Q: A phenylalanine in a loop of the target, a cyanobacterial GUN4-like domain protein, lies between a strand and a helix of this minibinder. The sequences are these.

Target: MDYTRLRDLLAAGEWKEANEETNRVILAVAGREKEAWLDNESIDSFPCEGLRIIDQLWVKYSNGYFGFSVQKLIYQSLGGTRLYDGKIWQAFCDRVGWRNTKGWILIKDVVFSRKAPLAHLPIFTQTEMGPFFYTTPGRTGGGFVTEKEEKERNGREVLGVRECILFFSRVNNCRM

Starting binder: MKKLLRVLLPGRAAEETWRRFVRERERRGLPTLPPRFGLTPDGRYYAVADEEMAEDYARWLKRQ

Modelled complex:
């Protein structure tokens, strides 16, 4: 894997482009660029060398302000584990600025600068997903069904929550 | 290409149920997607499907 573009972007302080390149490089290292998503196995077996290089670049060029290792330490300090806990996840997101008084942030609300909260970057972003499908009788199935879901589709959903939680476990297992 | 949907699951434990559904759908010779799961920031678990697959799952689930 060639990390030169990521390094050059971080060195130039191009935080937004560096975040986008980080998301791309992670998918490429996992062999998932075409799918544009990581499954549990891809994260659990993610190469430690690649994860270490990405994190070291973020830590180096942010002077320790950003990086997966910084995020993992904060998440663990709040009691975070591999298992989702809503109160812990909310507390973590409040701490790193992925949640504010309006709720969980949209891509437009991400702060691509050192004025951001500690460990705000890198942030997993997701391609906008389709609407929810309900299996329960009396709920609307498939398609664009509610104003709330429509608002979520018009704003890019920024958080790969599952990817984050599993990745923090991987960061820990790589002794980062 | 068909539009993708997020099929709500009652929790993480339903991932194995979804995997079984996908295997059974494959045995029927019907198109599938590789199992893909997610979690929204507010704690809703989901599987990714197209509309036909999601509707088939809803019918299949009622027969379980």
């Amino acid at each position: 894997m060639d990390y030169t573009r990521l390094r050059d972007l971080l060195a130039a302080g191009e935080w937004k482009e560096a975040n986008e390149e980080t998301n791309r490089v992670i998918l490429a290292v996992a062999g998932r660029e075409k799918e544009a998503w990581l499954d549990n196995e891809s994260i659990d077996s993610f190469p430690c060398e690649g994860l270490r290089i990405i994190d070291q670049l973020w830590v180096k060029y942010s002077n320790g302000y950003f990086g997966f290792s910084v995020q993992k330490l904060i998440y663990q300090s709040l009691g975070g584990t591999r298992l989702y806990d809503g109160k812990i996840w909310q507390a973590f997101c409040d701490r790193v600025g992925w949640r504010n008084t309006k709720g969980w942030i949209l891509i437009k609300d991400v702060v691509f600068s050192r004025k951001a909260p500690l460990a705000h970057l890198p942030i997993f972003t997701q391609t906008e997903m389709g609407p929810f499908f309900y299996t329960t009788p009396g709920r609307t199935g498939g398609g664009f069904v509610t104003e709330k879901e429509e608002k979520e589709r018009n704003g890019r959903e920024v958080l790969g929550v599952r990817e984050c939680i599993l990745f923090f476990s991987r960061v820990n297992n790589c002794r980062m | 290409m068909k539009k993708l949907l997020r099929v709500l699951l009652p929790g993480r434990a339903a991932e194995e149920t979804w995997r079984r559904f996908v295997r059974e759908r494959e045995r029927r010779g019907l198109p599938t997607l590789p199992p893909r799961f997610g979690l929204t920031p507010d704690g809703r678990y989901y599987a990714v499907a197209d509309e036909e697959m999601a509707e088939d799952y809803a019918r299949w689930l009622k027969r379980q």

How do they meet?

A: The binder's first strand pairs backbone to backbone with the target loop bearing that residue, Phe133, while its second helix lies against Phe133 and Thr135. All structures and binding effects here are computed and would need testing in the laboratory.

Q: One candidate edits binder Arg12 to Glu, Arg36 to Ile and Leu61 to Ile. Arg36 rests on target Trp37 and Met129; Arg12 and Leu61 graze target Leu83 and Thr135, respectively. What happens?

A: It ranks far lower than the start, with no reliable placement on the target. Branched isoleucine may lack the reach of Arg36, though the edits cannot be judged separately.

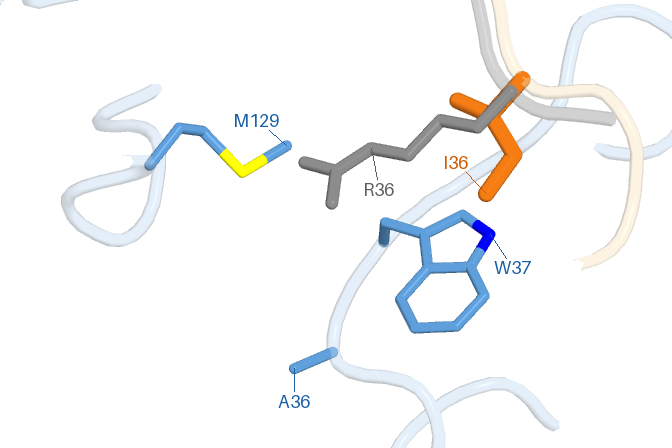
Binder Arg36 to Ile near target Trp37 and Met129, with the old side chain gray, the new one orange and target residues blue. These views use one predicted model apiece and draw its polar contacts as dashes; the description keeps to bonds found in a majority of the models.

Q: What about Arg6 to Asp, Val48 to Ile and Leu61 to Phe? Strand residue Arg6 lies against target Met129 and Phe132, hydrogen-bonds to Gly130 and forms a salt bridge with Glu157. Val48 also meets Met129, and Leu61 skims Thr135.

A: This is a much poorer predicted binder than the start, and its position is uncertain. Aspartate plausibly brings negative charge to an acidic neighborhood while giving up arginine's long packing surface.

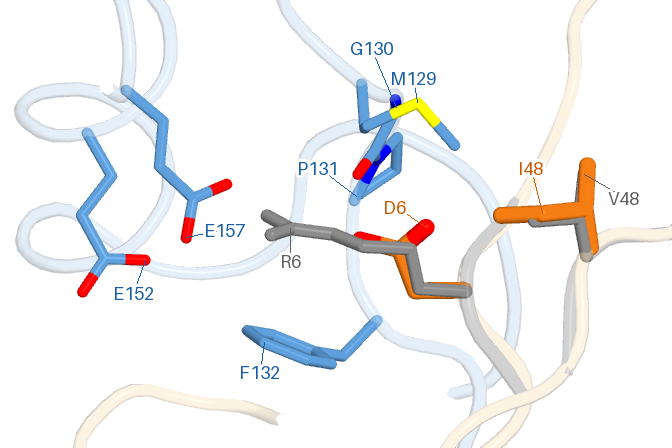
Arg6 to Asp and Val48 to Ile, overlaid on the earlier pose, near target Met129, Phe132 and Glu157.

Q: And Leu4 to Met, Leu8 to Ile and Pro41 to Met? Leu4 brushes target Gly130 and Pro131, and Leu8 contacts Phe132, Phe133 and Tyr134. Loop residue Pro41 sits against target Trp104, Leu159 and Val161, its backbone bonded to Tyr84.

A: It outperforms the start by a wide margin in silico and becomes the best design so far. Met4 also brushes target Met129, Ile8 keeps its partners, and Met41 retains the hydrophobic contacts without the Tyr84 bond. Binder Leu5 gains a backbone bond to Met129, and Arg6 trades target Glu157 for Glu128. Extended strand pairing and a flexible methionine in the hydrophobic patch may both contribute.

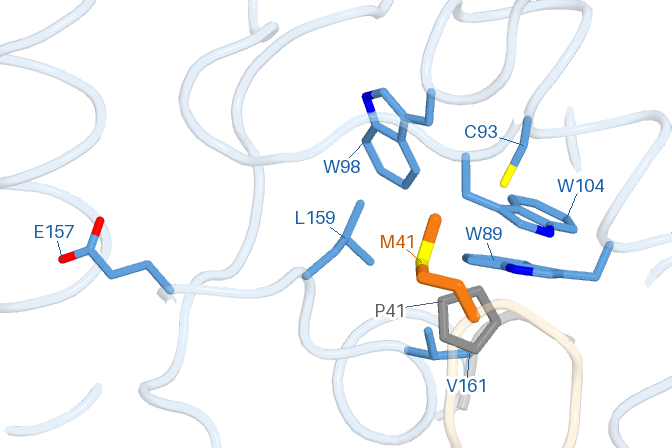
Pro41 to Met among target Trp89, Trp98, Trp104, Leu159 and Val161.

Q: With those edits kept, consider Arg6 to Glu and Glu51 to Gln. Arg6 now pairs with target Glu128 and still lies along Met129 and Phe132; helix residue Glu51 has no lasting partner.

A: The pair is predicted to weaken binding sharply, leaving no dependable pose. As with aspartate, an acid at position 6 probably turns attraction into repulsion.

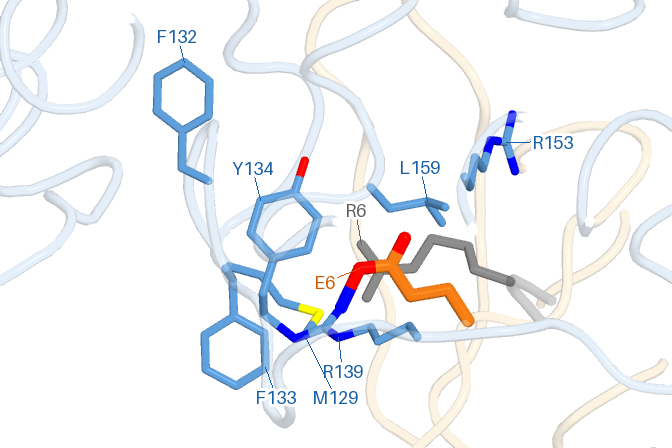
Arg6 to Glu near target Met129, Phe132 and Arg153.

Q: How about Lys3 to Asn and Met41 to Phe? Lys3 lightly touches target Glu150 and Asn154, and Met41 rests on Trp104, Leu159 and Val161.

A: It ranks far below the best design so far and finds no settled position. A rigid ring may fit that patch less well than methionine, or the lost lysine charge may matter.

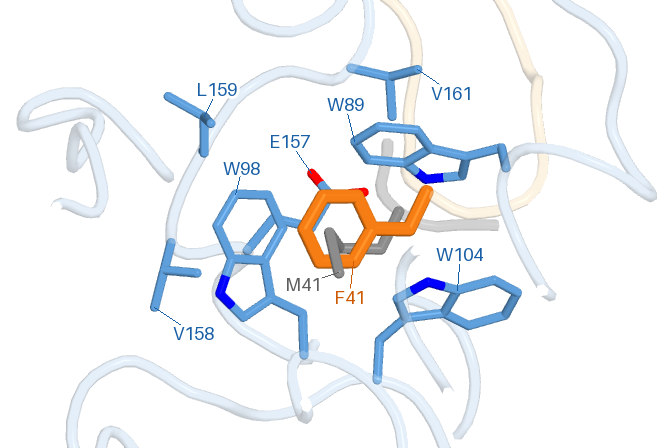
Met41 to Phe near target Trp104, Leu159 and Val161.

Q: What of Phe37 to Thr and Ala54 to Ser? The backbone of binder Phe37, in the second strand, bonds to target Arg162, and helix residue Ala54 lies against Phe133.

A: It badly underperforms in silico, without a trustworthy pose. Serine puts a polar group against an aromatic ring, and removing Phe37's bulk could loosen the binder's own fold.

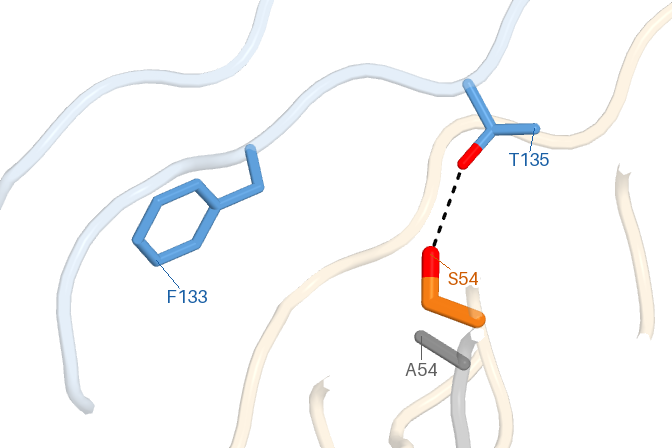
Ala54 to Ser beside target Phe133 and Thr135.

Q: Suppose Leu5 goes to Val and Arg28 to Asn. Leu5 bonds to the backbone of target Met129 and nestles against Pro131 and Phe133; Arg28, in the first helix, has no regular partner.

A: This is a better predicted binder, and both edits carry forward. Val5 keeps the same contacts and Asn28 gains none, so contacts do not explain the result. Valine's preference for strands might steady the paired edge.

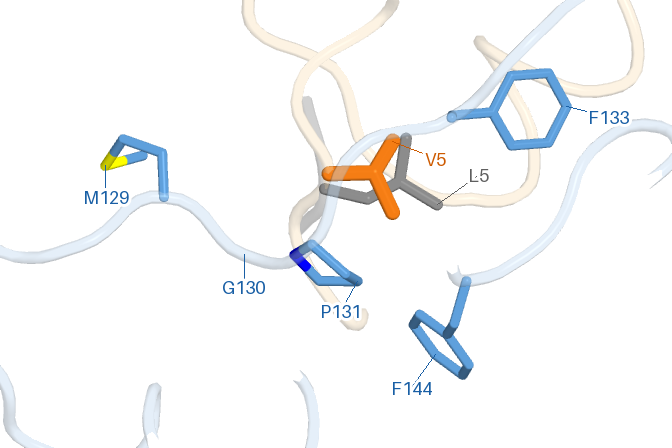
Leu5 to Val near target Met129, Pro131 and Phe133.

Q: What about Lys3 to Ala and Glu15 to Asp? Lys3 now forms a salt bridge with target Glu150, and Glu15, in the first helix, forms one with Arg162.

A: It ranks much lower than the best design so far, with no clear placement. Alanine cannot make the first bridge, and the shorter aspartate may not reach the second.

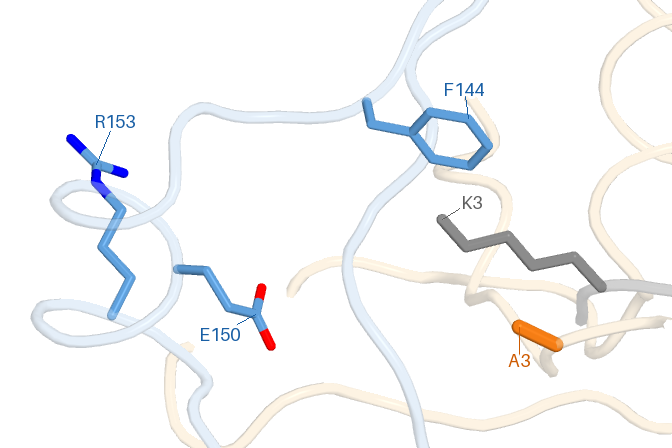
Lys3 to Ala near target Phe144, Glu150 and Arg153.

Q: And Met4 to Val with Asp42 to Tyr? Met4 now leans on target Met129, while loop residue Asp42 just grazes Tyr84 and Trp104.

A: These are predicted to weaken binding greatly, and the pose is unresolved. Valine may fall short of Met129, or tyrosine may disturb a turn that suits aspartate.

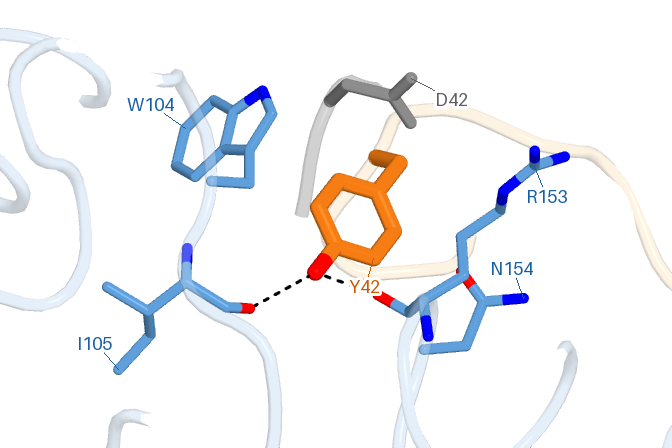
Asp42 to Tyr near target Trp104, Ile105 and Arg153.

Q: Another candidate combines Glu15 to Asp with Glu55 to Arg. Glu15 pairs with target Arg162, and helix residue Glu55 lies on Phe133.

A: It is a far poorer predicted binder, lacking a reliable pose. The shortened acid is again a suspect, although a long, positive arginine might also sit poorly beside Phe133.

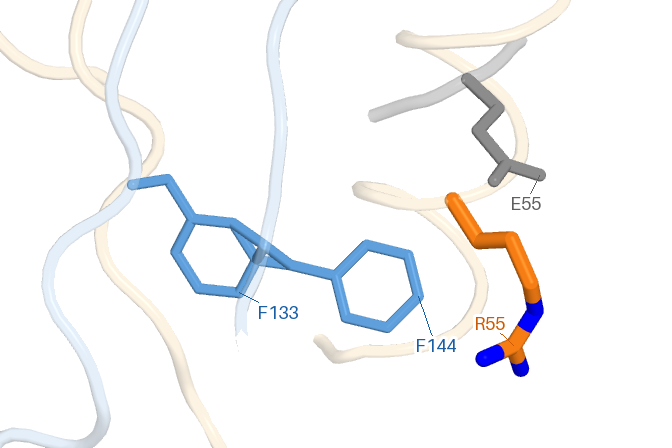
Glu55 to Arg near target Phe133 and Phe144.

Q: How does Gly43 to Tyr with Leu61 to Asn fare? Gly43, starting the third strand, brushes target Tyr84, and Leu61 now rests on Thr135.

A: It underperforms heavily in silico and cannot be placed with confidence. Glycine may permit a backbone shape or close approach that tyrosine cannot, and asparagine removes a nonpolar surface.

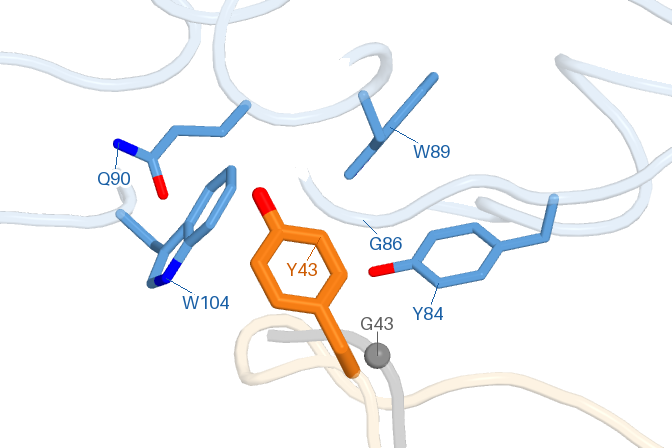
Gly43 to Tyr, overlaid on the earlier pose, near target Tyr84, Trp89 and Trp104.

Q: What of Lys3 to Leu and Gly38 to Tyr? Lys3 pairs with target Glu150, and Gly38, in the second strand, only skims Arg162.

A: The candidate ranks far lower, with an uncertain pose. Leucine offers Glu150 no countercharge, and a ring at position 38 could crowd the interface.

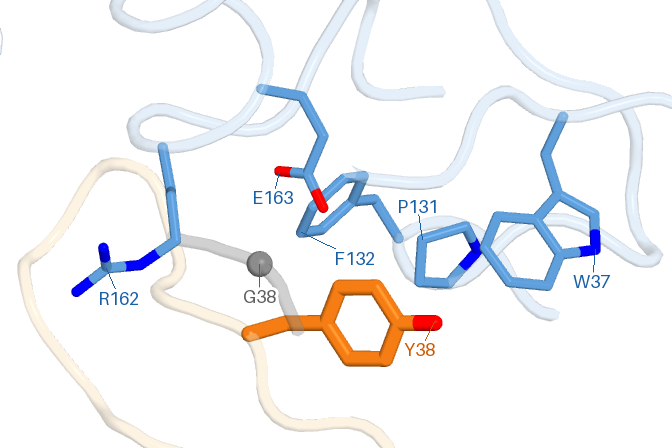
Gly38 to Tyr near target Trp37, Phe132 and Arg162.

Q: Take Lys3 to Phe, Met4 to Gln and Val5 to His. The old residues meet target Glu150, Met129, and the Pro131 and Phe133 rings, respectively.

A: Together they are predicted to weaken binding severely, and no firm pose emerges. The salt bridge becomes impossible and nonpolar contacts turn polar, so any of these edits could be responsible.

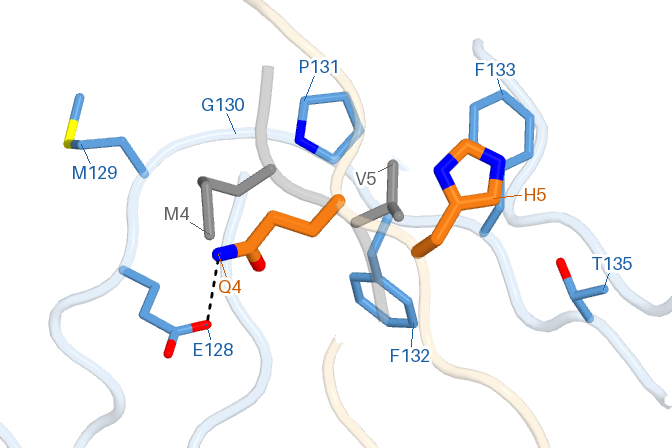
Val5 to His and Met4 to Gln near target Met129, Pro131 and Phe133.

Q: And Met4 to Leu with Ala58 to Pro? Met4 contacts target Met129, and Ala58, in the second helix, contacts Thr135.

A: It is a much poorer predicted binder. Leu4 bonds to the backbone of target Gly130, and Pro58 shifts onto Phe133. Binder Val5 loses Phe133, Met41 loses Val161, Arg6 returns from Glu128 to Glu157, and Arg12 approaches the like-charged target Arg162. Proline probably distorts the helix, unsettling the interface, though Leu4 may contribute.

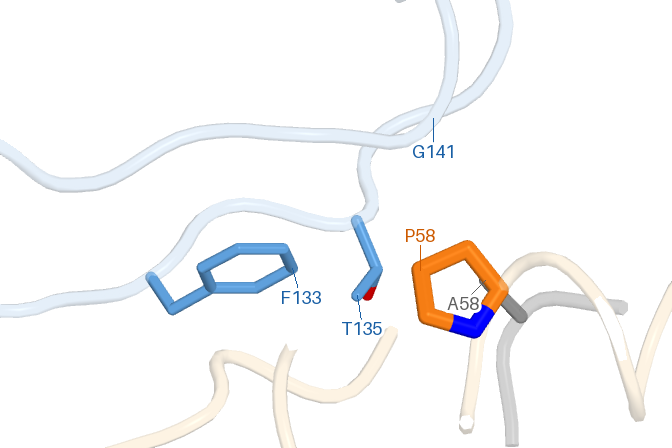
Ala58 to Pro near target Phe133, Thr135 and Gly141.

Q: What about Lys3 to Glu, Val5 to Trp and Gly38 to Glu? Lys3 pairs with target Glu150, Val5 sits against Pro131 and Phe133, and Gly38 grazes Arg162.

A: It ranks far below the best design so far, with no credible pose. Glu3 would likely repel Glu150, and tryptophan may be too large for valine's place. Any attraction between Glu38 and Arg162 appears insufficient.

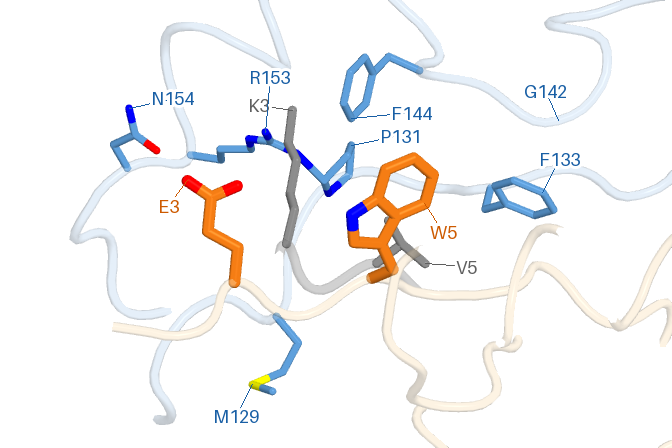
Val5 to Trp and Lys3 to Glu, overlaid on the earlier pose, near target Pro131, Phe133 and Arg153.

Q: And Arg12 to Glu with Glu55 to Met? Arg12, in the first helix, brushes target Leu83, and Glu55 lies on Phe133.

A: It outperforms the best design so far in silico, and both edits stay. The partners are unchanged, but nonpolar methionine plausibly suits Phe133 better than a charged side chain, and Glu12 may suit the nearby target Arg162. Glu12 also featured in the earlier candidate with Ile36 and Ile61, suggesting that those edits were the trouble there.

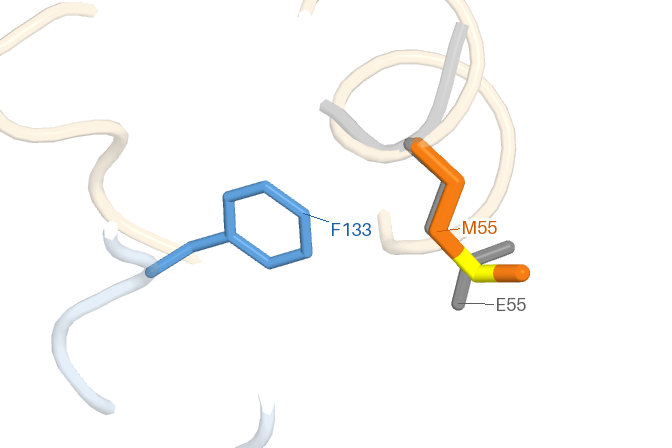
Glu55 to Met beside target Phe133.

Q: Which design ranks highest overall?

A: That last one, a far better predicted binder than the start, with a confidently modelled interface. It carries Met4, Val5, Ile8, Glu12, Asn28, Met41 and Met55.

Final binder: MKKMVRVILPGEAAEETWRRFVRERERNGLPTLPPRFGLTMDGRYYAVADEEMAMDYARWLKRQ

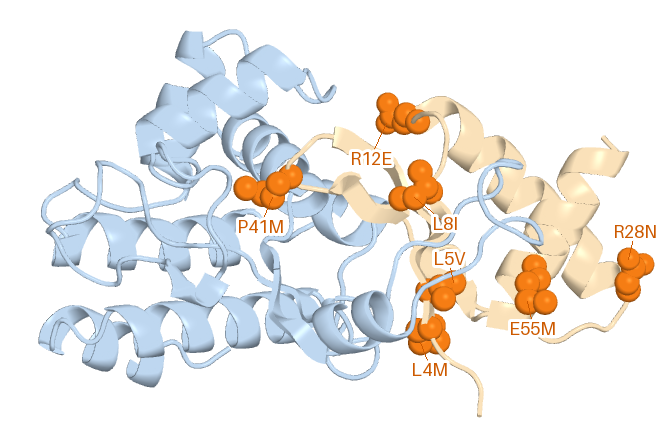
The whole final complex, with the target pale blue, the binder pale orange and side chains that differ from the start as orange spheres.

Q: What does this target want from a binder?

A: The predictions favor a strand, binder residues 5 to 8, paired with the target backbone from Met129 to Phe133. They favor nonpolar side chains around that loop: binder Val5, Val7, Ala54 and Met55 on Phe133, Ile8 on Phe132 and Tyr134, and Met4 and Val48 on Met129. Binder Tyr57, Ala58 and Leu61 cover target Thr135, Leu39 meets Tyr84 and Val161, and flexible Met41 lies on Trp104, Leu159 and Val161. Positive charge is favored at binder Lys3 and Arg6, facing target Glu150 and Glu128.

They disfavor acids at binder position 6, losing Lys3, shortening Glu15, large rings at 5 or 41, replacing Gly38 or Gly43, and proline in the second helix. Since every edit comes with others, each preference remains an inference.